# Side-chain preferences of a minibinder against staphostatin B

The target is staphostatin B, a *Staphylococcus* protein that inhibits the cysteine protease staphopain B.

Target sequence: MDKININVKYLESLSKAEEELLNHFKGEWISQDDSLSVNIRILFAEPSDLEDIYDIKTISTTDNELTLSQTSTQDFVVCLKKKDLQHISYEVMDIEGIGSSKPYLLEKG

Starting binder sequence: MKEEVKKELKNFLILAERYKEKYGVDIELKIEENGNMYAKMRAKSKEANNIKIMFKHILRYLAKELGAKEEFEYEKLEQ

Co-folded model of the target and the binder:
Amino acid sequence: MDKININVKYLESLSKAEEELLNHFKGEWISQDDSLSVNIRILFAEPSDLEDIYDIKTISTTDNELTLSQTSTQDFVVCLKKKDLQHISYEVMDIEGIGSSKPYLLEKG
Amino acid sequence: MKEEVKKELKNFLILAERYKEKYGVDIELKIEENGNMYAKMRAKSKEANNIKIMFKHILRYLAKELGAKEEFEYEKLEQ
């Protein structure tokens, strides 16, 4: 099982609807074949030396999507999409669109 | 089908070279005569996790399309 930690920096400028969408992604999400576990946390305070820190690149309540870029490495993005109350999709993509992990369907753990 | 897989494999190598130049990530790919694929990634820890996941799962996809097996190995380099 591959384990991913995603620490998302809180952004004060988010609307209520955007915050609700961001909060939906919080927690542990596991693929149906148990090959991947993604744990998503929101950071409200200045991080010290944490790795796996992500900035919100885009957020769309219309498309139920959240795109994250890692602070230290900006040549790829993590795309999260709300599917329903218990499922999200997770995908890592090169920013130029050459390569992609393909979408993972994840269930709330 | 096979032509599209060849394009995806070429793109894998292009990405590997680009990420080597930018981040010092070294990805070695070997394709056996039977079509089985072996990749080994060497990287320092901080950038590697999502990069590893991306390359590992691209390789898994390619091998599945070819009816072949794949193996992905990660070696963490010392700082």
């Amino acid at each position: 099982m591959d384990k991913i930690n995603i620490n998302v920096k809180y952004l004060e400028s988010l609307s209520k609807a955007e915050e609700e969408l961001l909060n939906h992604f919080k927690g542990e999400w596991i693929s149906q074949d148990d090959s991947l576990s993604v744990n998503i946390r929101i950071l409200f305070a200045e991080p010290s030396d944490l790795e796996d820190i992500y900035d919100i690149k885009t957020i769309s309540t219309t498309d139920n999507e959240l795109t994250l870029s890692q602070t230290s490495t900006q040549d790829f993005v993590v795309c999260l999409k709300k599917k329903d109350l218990q499922h999200i999709s997770y995908e890592v993509m090169d920013i130029e669109g050459i390569g992609s992990s393909k979408p993972y369907l994840l269930e709330k753990g | 089908m096979k032509e599209e897989v060849k394009k995806e494999l070429k793109n894998f190598l292009i990405l590997a070279e680009r990420y080597k130049e930018k981040y010092g990530v070294d990805i070695e790919l070997k394709i056996e005569e039977n079509g089985n694929m072996y990749a080994k990634m060497r990287a320092k820890s901080k950038e590697a996790n999502n990069i590893k996941i991306m390359f590992k799962h691209i390789l898994r996809y390619l091998a599945k399309e070819l009816g072949a097996k794949e193996e992905f190995e990660y070696e963490k380099l010392e700082q």

The site combines target strand residues, including Ile4, Leu36, Phe76, Val92, Asp94 and Tyr104, with loops bearing Asp75, Glu96 and Ile98. The 79-residue binder meets it with two helices: helix 1 lies near Asp75, Asp94 and Ile98, while helix 2 runs past Phe76, Ile4 and Tyr104. All structures and binding outcomes here are computed, and none is measured. Each candidate is compared with the working design, the best sequence up to that point.

## 1. I53L

Binder Ile53, on helix 2, rests against target Ile4. The candidate outperforms the start in silico and becomes the working design. Leu53 keeps that contact and also reaches target Asp2, Leu36 and Tyr104, although binder His57 loses its hold on Tyr104. Leucine branches farther from the backbone than isoleucine, which probably suits this largely hydrophobic patch.

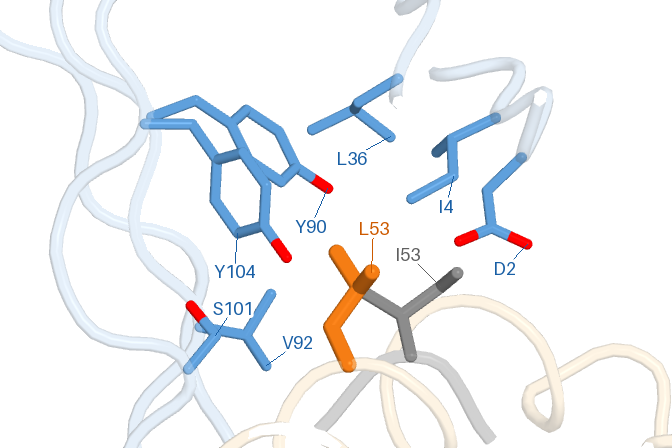
I53L, with the old side chain in gray, the new one in orange and target residues, including Ile4, Leu36 and Tyr104, in blue. The close-ups each come from a single predicted structure, whose polar contacts are dashed; the discussion ignores those that don't recur across predictions.

## 2. Y19F+K22E

On helix 1, Tyr19 hydrogen-bonds to target Asp94 and the Asp75 backbone, and Lys22 forms a salt bridge with Asp75. The ranking is essentially unchanged, so the working design stays. Phe19 only grazes the aspartates, and Glu22 brings a like charge near Asp75. The original polar contacts may be dispensable, or new helix 2 packing against target Val92 and Gly99 may compensate.

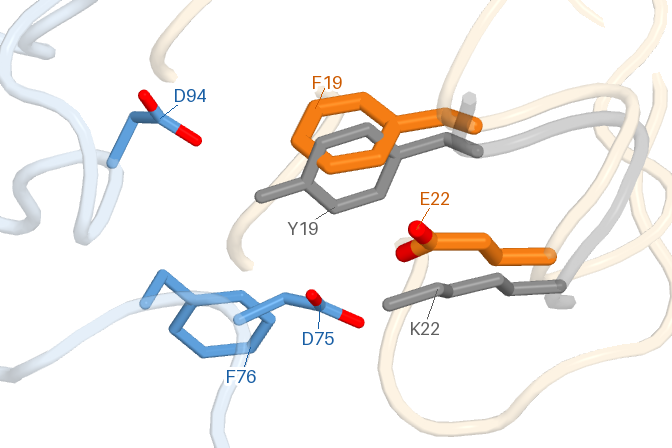
Y19F+K22E beside target Asp75, Phe76 and Asp94.

## 3. L53W

Binder Leu53 touches target Asp2, Ile4, Leu36 and Tyr104. This substitution is expected to reduce affinity and is discarded. Trp53 no longer meets Tyr104, and binder Lys52 loses its salt bridge to Asp2. The indole ring may be too bulky to settle where leucine does.

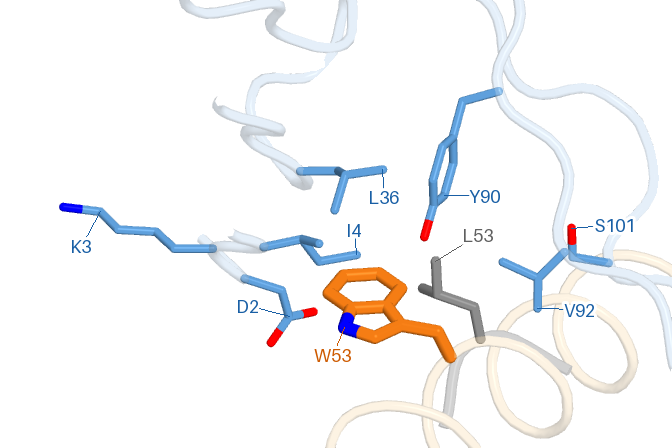
L53W near target Asp2, Ile4 and Leu36.

## 4. L15A+E47D

Leu15, on helix 1, lies against target Asp94 and Ile98; Glu47, on helix 2, hydrogen-bonds to target Ser72. The modelled interaction gets much weaker. Ala15 retains only Ile98, which binder Asn11 and Ile14 cease to touch. Asp47 bonds to target Gln70 and Ser72 but sits near the like-charged target Asp52. Lost packing, repulsion or both could be responsible.

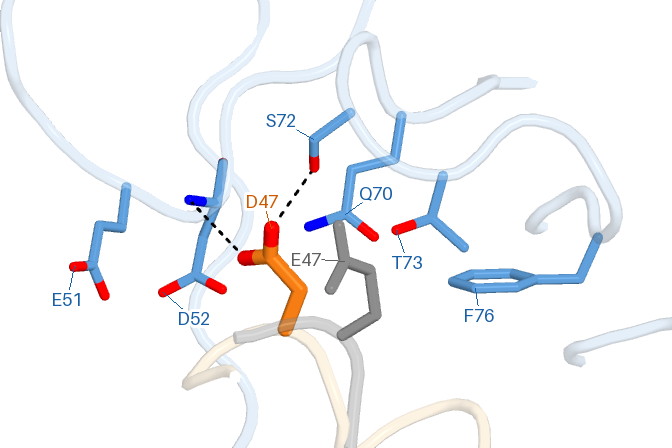
E47D among target Asp52, Gln70 and Ser72.

## 5. L53H+M54K

Binder Leu53 occupies the patch around target Ile4 and Leu36, while its neighbour Met54 contacts target Val92, Met93, Asp94 and Ser100. The candidate ranks far lower, and no reliable bound arrangement emerges. Burying polar or charged groups in place of hydrophobic ones is plausibly costly, though the substitutions' effects cannot be separated.

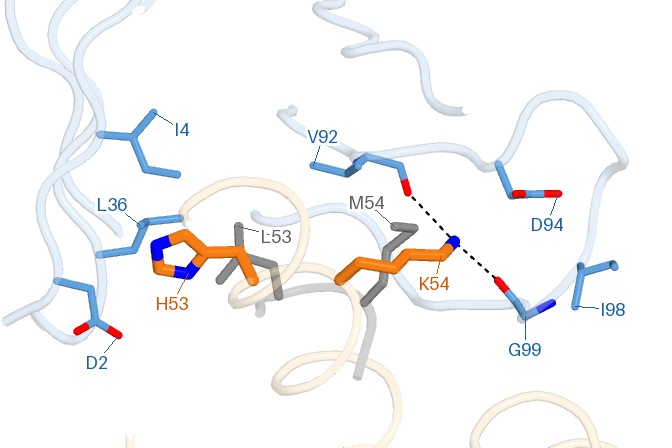
L53H+M54K with target Ile4, Leu36, Val92 and Asp94.

## 6. R18Y+N49W

Arg18, on helix 1, forms salt bridges with target Asp94 and Glu96; Asn49, on helix 2, hydrogen-bonds to the backbone of target Lys3. Together the substitutions are expected to hurt badly. The binder's placement becomes uncertain. Removing a positive charge from an acidic surface is a possible cause, as is the bulk of tryptophan.

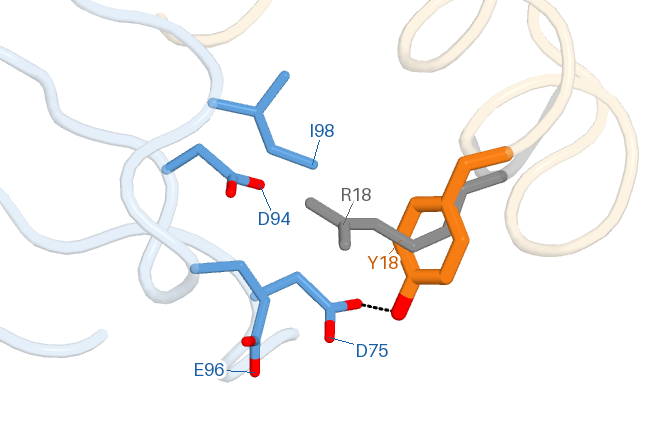
R18Y near target Asp94 and Glu96.

## 7. L53Y

Binder Leu53 spans target Asp2, Ile4, Leu36 and Tyr104. With tyrosine there, the design underperforms in silico by a wide margin. Tyr53 touches only Ile4, and binder Asn50 and Lys52 lose contact with target Val92 and Asp2, respectively. As with tryptophan, a large, rigid ring appears to fit poorly.

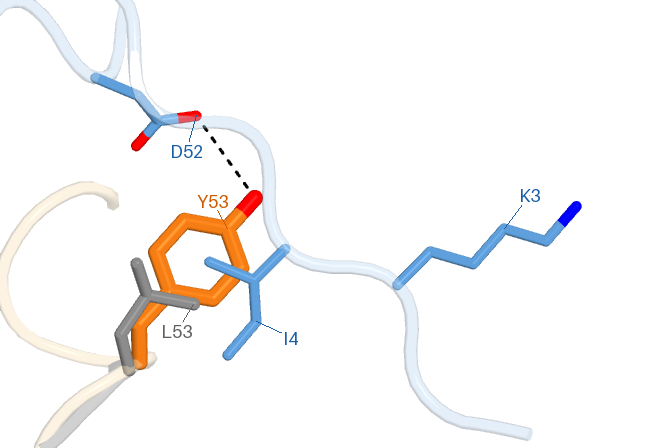
L53Y with target Lys3, Ile4 and Asp52, the old binder superimposed on the new pose.

## 8. K46V+L53Y

On helix 2, Lys46 lies against target Glu51, and Leu53 sits among target Ile4, Leu36 and Tyr104. A steep reduction in affinity is expected. The model cannot place this binder with confidence. Tyr53 alone already ranks far lower, so little can be concluded about Val46.

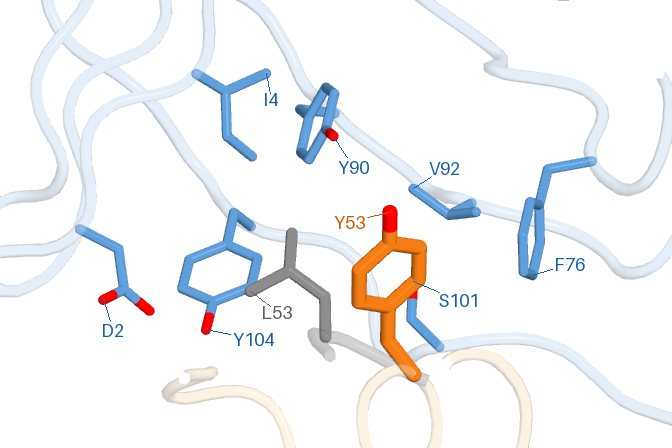
L53Y with target Ile4, Val92 and Tyr104.

## 9. N11W

Asn11, on helix 1, touches target Ile98. The candidate falls far below the working design in the ranking. Trp11 still contacts Ile98, but binder Ile14 no longer does, and binder Tyr19 loses its bond to the target Asp75 backbone. The large ring may disturb how helix 1 sits.

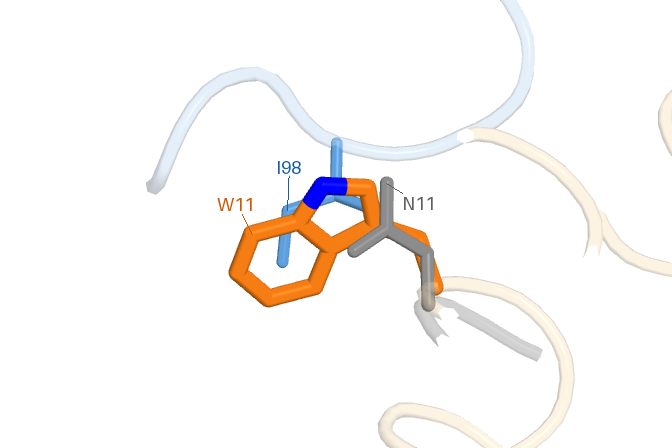
N11W beside target Ile98.

## 10. L15N

Binder Leu15 nestles against target Asp94 and Ile98. Substituting asparagine makes the modelled interaction much weaker and leaves no dependable pose. Asparagine is similar in size but polar, and it favors helices less. Together with the alanine-bearing candidate, this suggests that the position needs a substantial hydrophobic side chain.

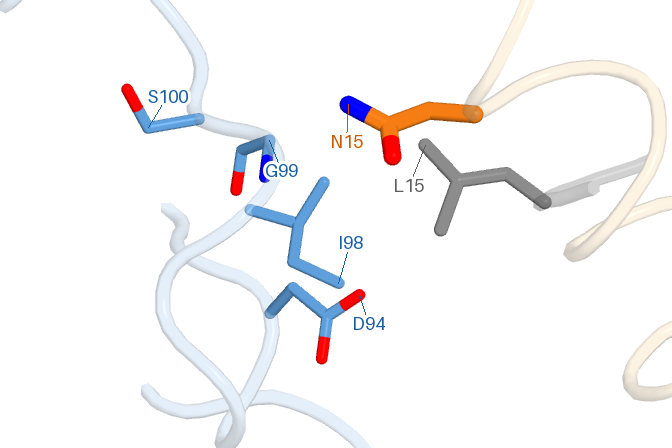
L15N near target Asp94, Ile98 and Gly99.

## 11. R18G

Binder Arg18 pairs its positive charge with target Asp94 and Glu96. The substitution is expected to reduce affinity sharply. Gly18 makes no lasting contact with the target. The lost salt bridges are a likely cause, although glycine may also destabilize the helix.

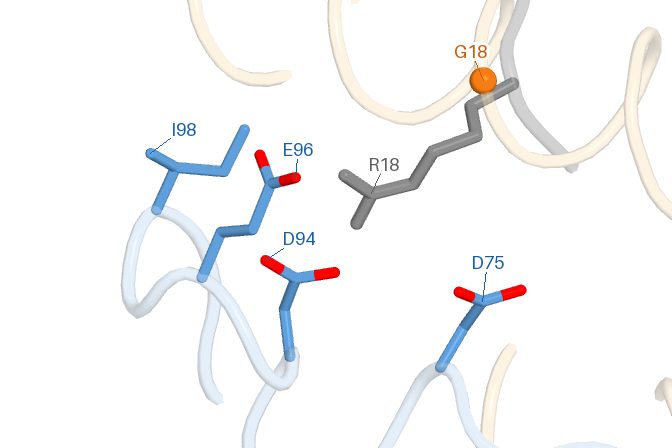
R18G with target Asp75, Asp94 and Glu96.

## 12. Y23K+L53V

Tyr23, on helix 1, rests on target Thr73 and Asp75 and hydrogen-bonds to the latter; binder Leu53 fills the patch by target Leu36. In silico, the candidate greatly underperforms. Lys23 bonds to Thr73 and forms a salt bridge with Asp75, while the shorter Val53 keeps Ile4 and Tyr104 but misses Asp2 and Leu36. An underfilled patch is plausible, but losing the tyrosine ring could also matter.

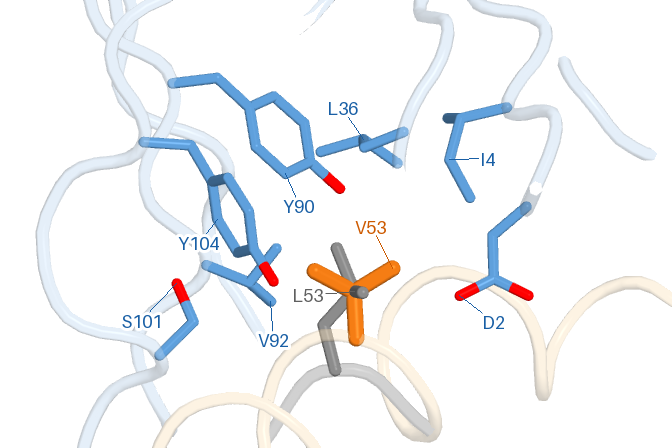
L53V with target Ile4, Leu36 and Tyr104.

## 13. K56E

Lys56, on helix 2, forms a salt bridge with target Asp2. Reversing its charge leaves the ranking about level, and the working design is retained. Glu56 sits near Asp2 despite their like charges, and binder Leu53 loses contact with target Ile4. The bridge probably contributes little, perhaps because it lies by the target's chain end, where water can screen charges.

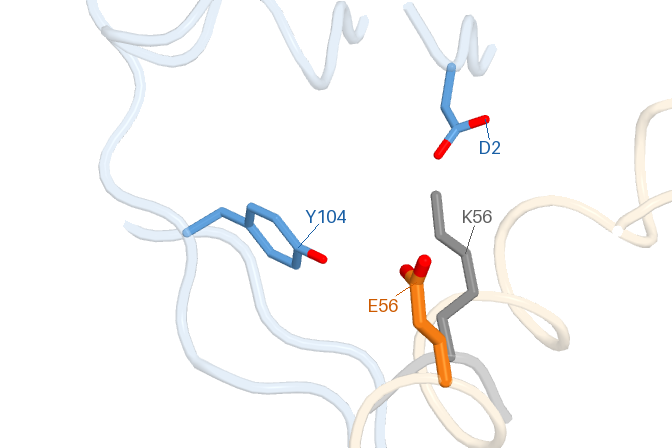
K56E near target Asp2 and Tyr104.

## 14. N11Q+H57Q

Binder Asn11 touches target Ile98, and His57, on helix 2, lies against target Ser101 and Lys102. The pair of substitutions ranks much lower. Gln11 adds a hydrogen bond to the Ile98 backbone, and Gln57 bonds to target Tyr104 while leaving Lys102. Binder Met54 also loses target Met93 and Asp94, but these mixed changes do not clearly explain so large a drop.

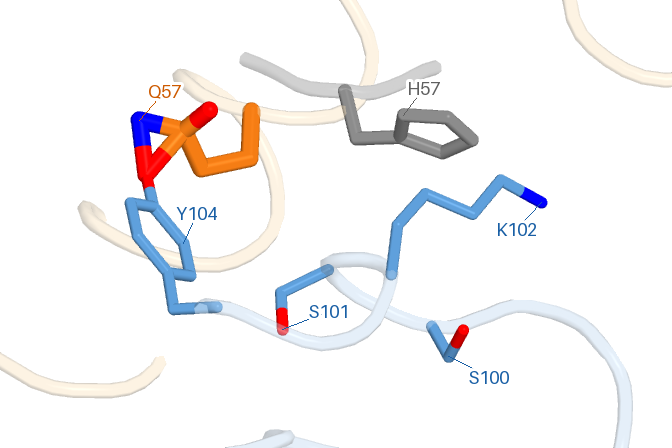
H57Q beside target Ser101, Lys102 and Tyr104.

## 15. Y19V+K46A

Binder Tyr19 bonds to target Asp94 and the Asp75 backbone, and binder Lys46 contacts target Glu51. These substitutions are expected to hurt. Val19 contacts target Phe76 instead, Ala46 scarcely reaches Glu51, and binder Leu53 slips off target Leu36. Since phenylalanine was tolerated at position 19 in candidate 2, the ring may matter more than the hydroxyl, though Ala46 could equally be responsible.

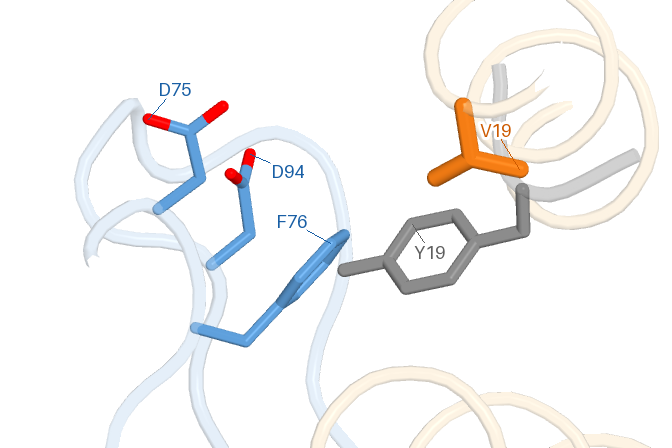
Y19V with target Asp75, Phe76 and Asp94.

## 16. R18K+Y61Q

Binder Arg18 bridges target Asp94 and Glu96, whereas Tyr61, on helix 2, has no persistent target contact in the working design. The modelled interaction gets stronger, and this candidate becomes the working design, carrying Leu53 with it. Lys18 preserves the salt bridges and also touches target Asp75; Gln61 likewise makes no lasting contact. Lysine may fit the acidic cluster better, but neither substitution is tested alone.

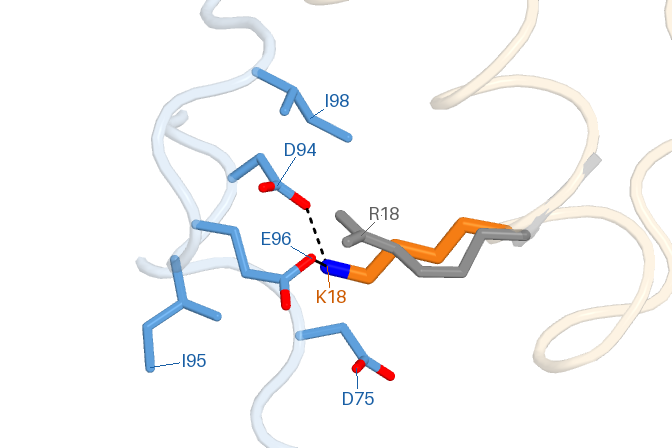
R18K among target Asp75, Asp94 and Glu96.

## 17. N49K+H57D

Binder Asn49 bonds to the target Lys3 backbone and touches Ile4, while binder His57 rests on target Ser101 and Lys102. The combination is expected to enhance affinity and is adopted. Lys49 keeps only the Ile4 contact. Asp57 retains histidine's contacts and hydrogen-bonds to Tyr104 and the Lys102 backbone, and binder Tyr23 gains bonds to the backbone of target Gln74 and Asp75. A short carboxylate may suit this lysine-bearing loop, although the credit cannot be divided between the substitutions.

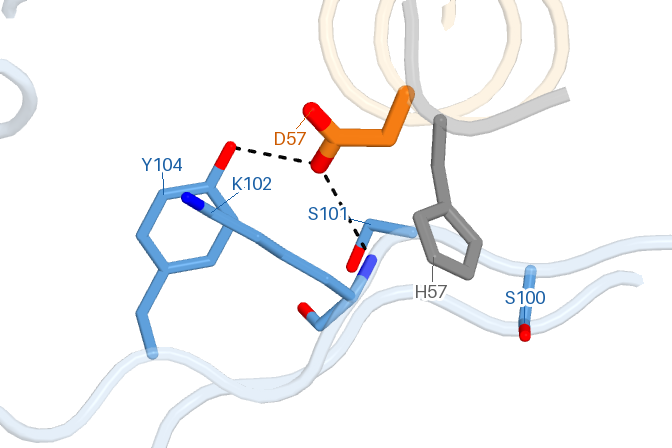
H57D beside target Ser101, Lys102 and Tyr104.

## The final design

Candidate 17 is the best overall, carrying R18K+N49K+L53 in place of the original residues together with H57D+Y61Q; its Leu53 comes from the I53L substitution of candidate 1. It ranks far higher than the start, and its interface is predicted with confidence.

Final binder sequence: MKEEVKKELKNFLILAEKYKEKYGVDIELKIEENGNMYAKMRAKSKEAKNIKLMFKDILRQLAKELGAKEEFEYEKLEQ

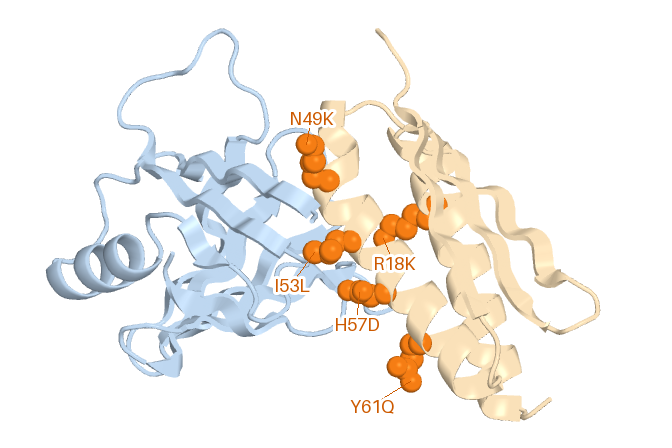
The final complex, with the target in pale blue, the binder in pale orange and side chains that differ from the start as orange spheres.

## What the target favors

On helix 2, the predictions favor leucine at position 53, which ends up against target Leu36, Tyr90 and Tyr104. Isoleucine ranks lower there, as do tryptophan and especially tyrosine. Binder Asn50, Ile51 and Met54 cover the adjoining surface around target Phe76, Val92 and Asp94, though none is varied alone. Aspartate at position 57 is favored together with Lys49; its bond to target Tyr104 is probably not the whole reason, since glutamine makes one in a much lower-ranked candidate.

On helix 1, the predictions favor hydrophobic Leu15 against target Ile98 and a positive charge at position 18 facing target Asp94 and Glu96. More tentatively, they support a small residue at position 11 and aromatic rings at positions 19 and 23, near target Asp75. The salt bridges from binder Lys22 and Lys56 appear less important.

The predictions argue against bulky rings at binder positions 11 and 53, small or polar residues at 15, and loss of the charge at 18.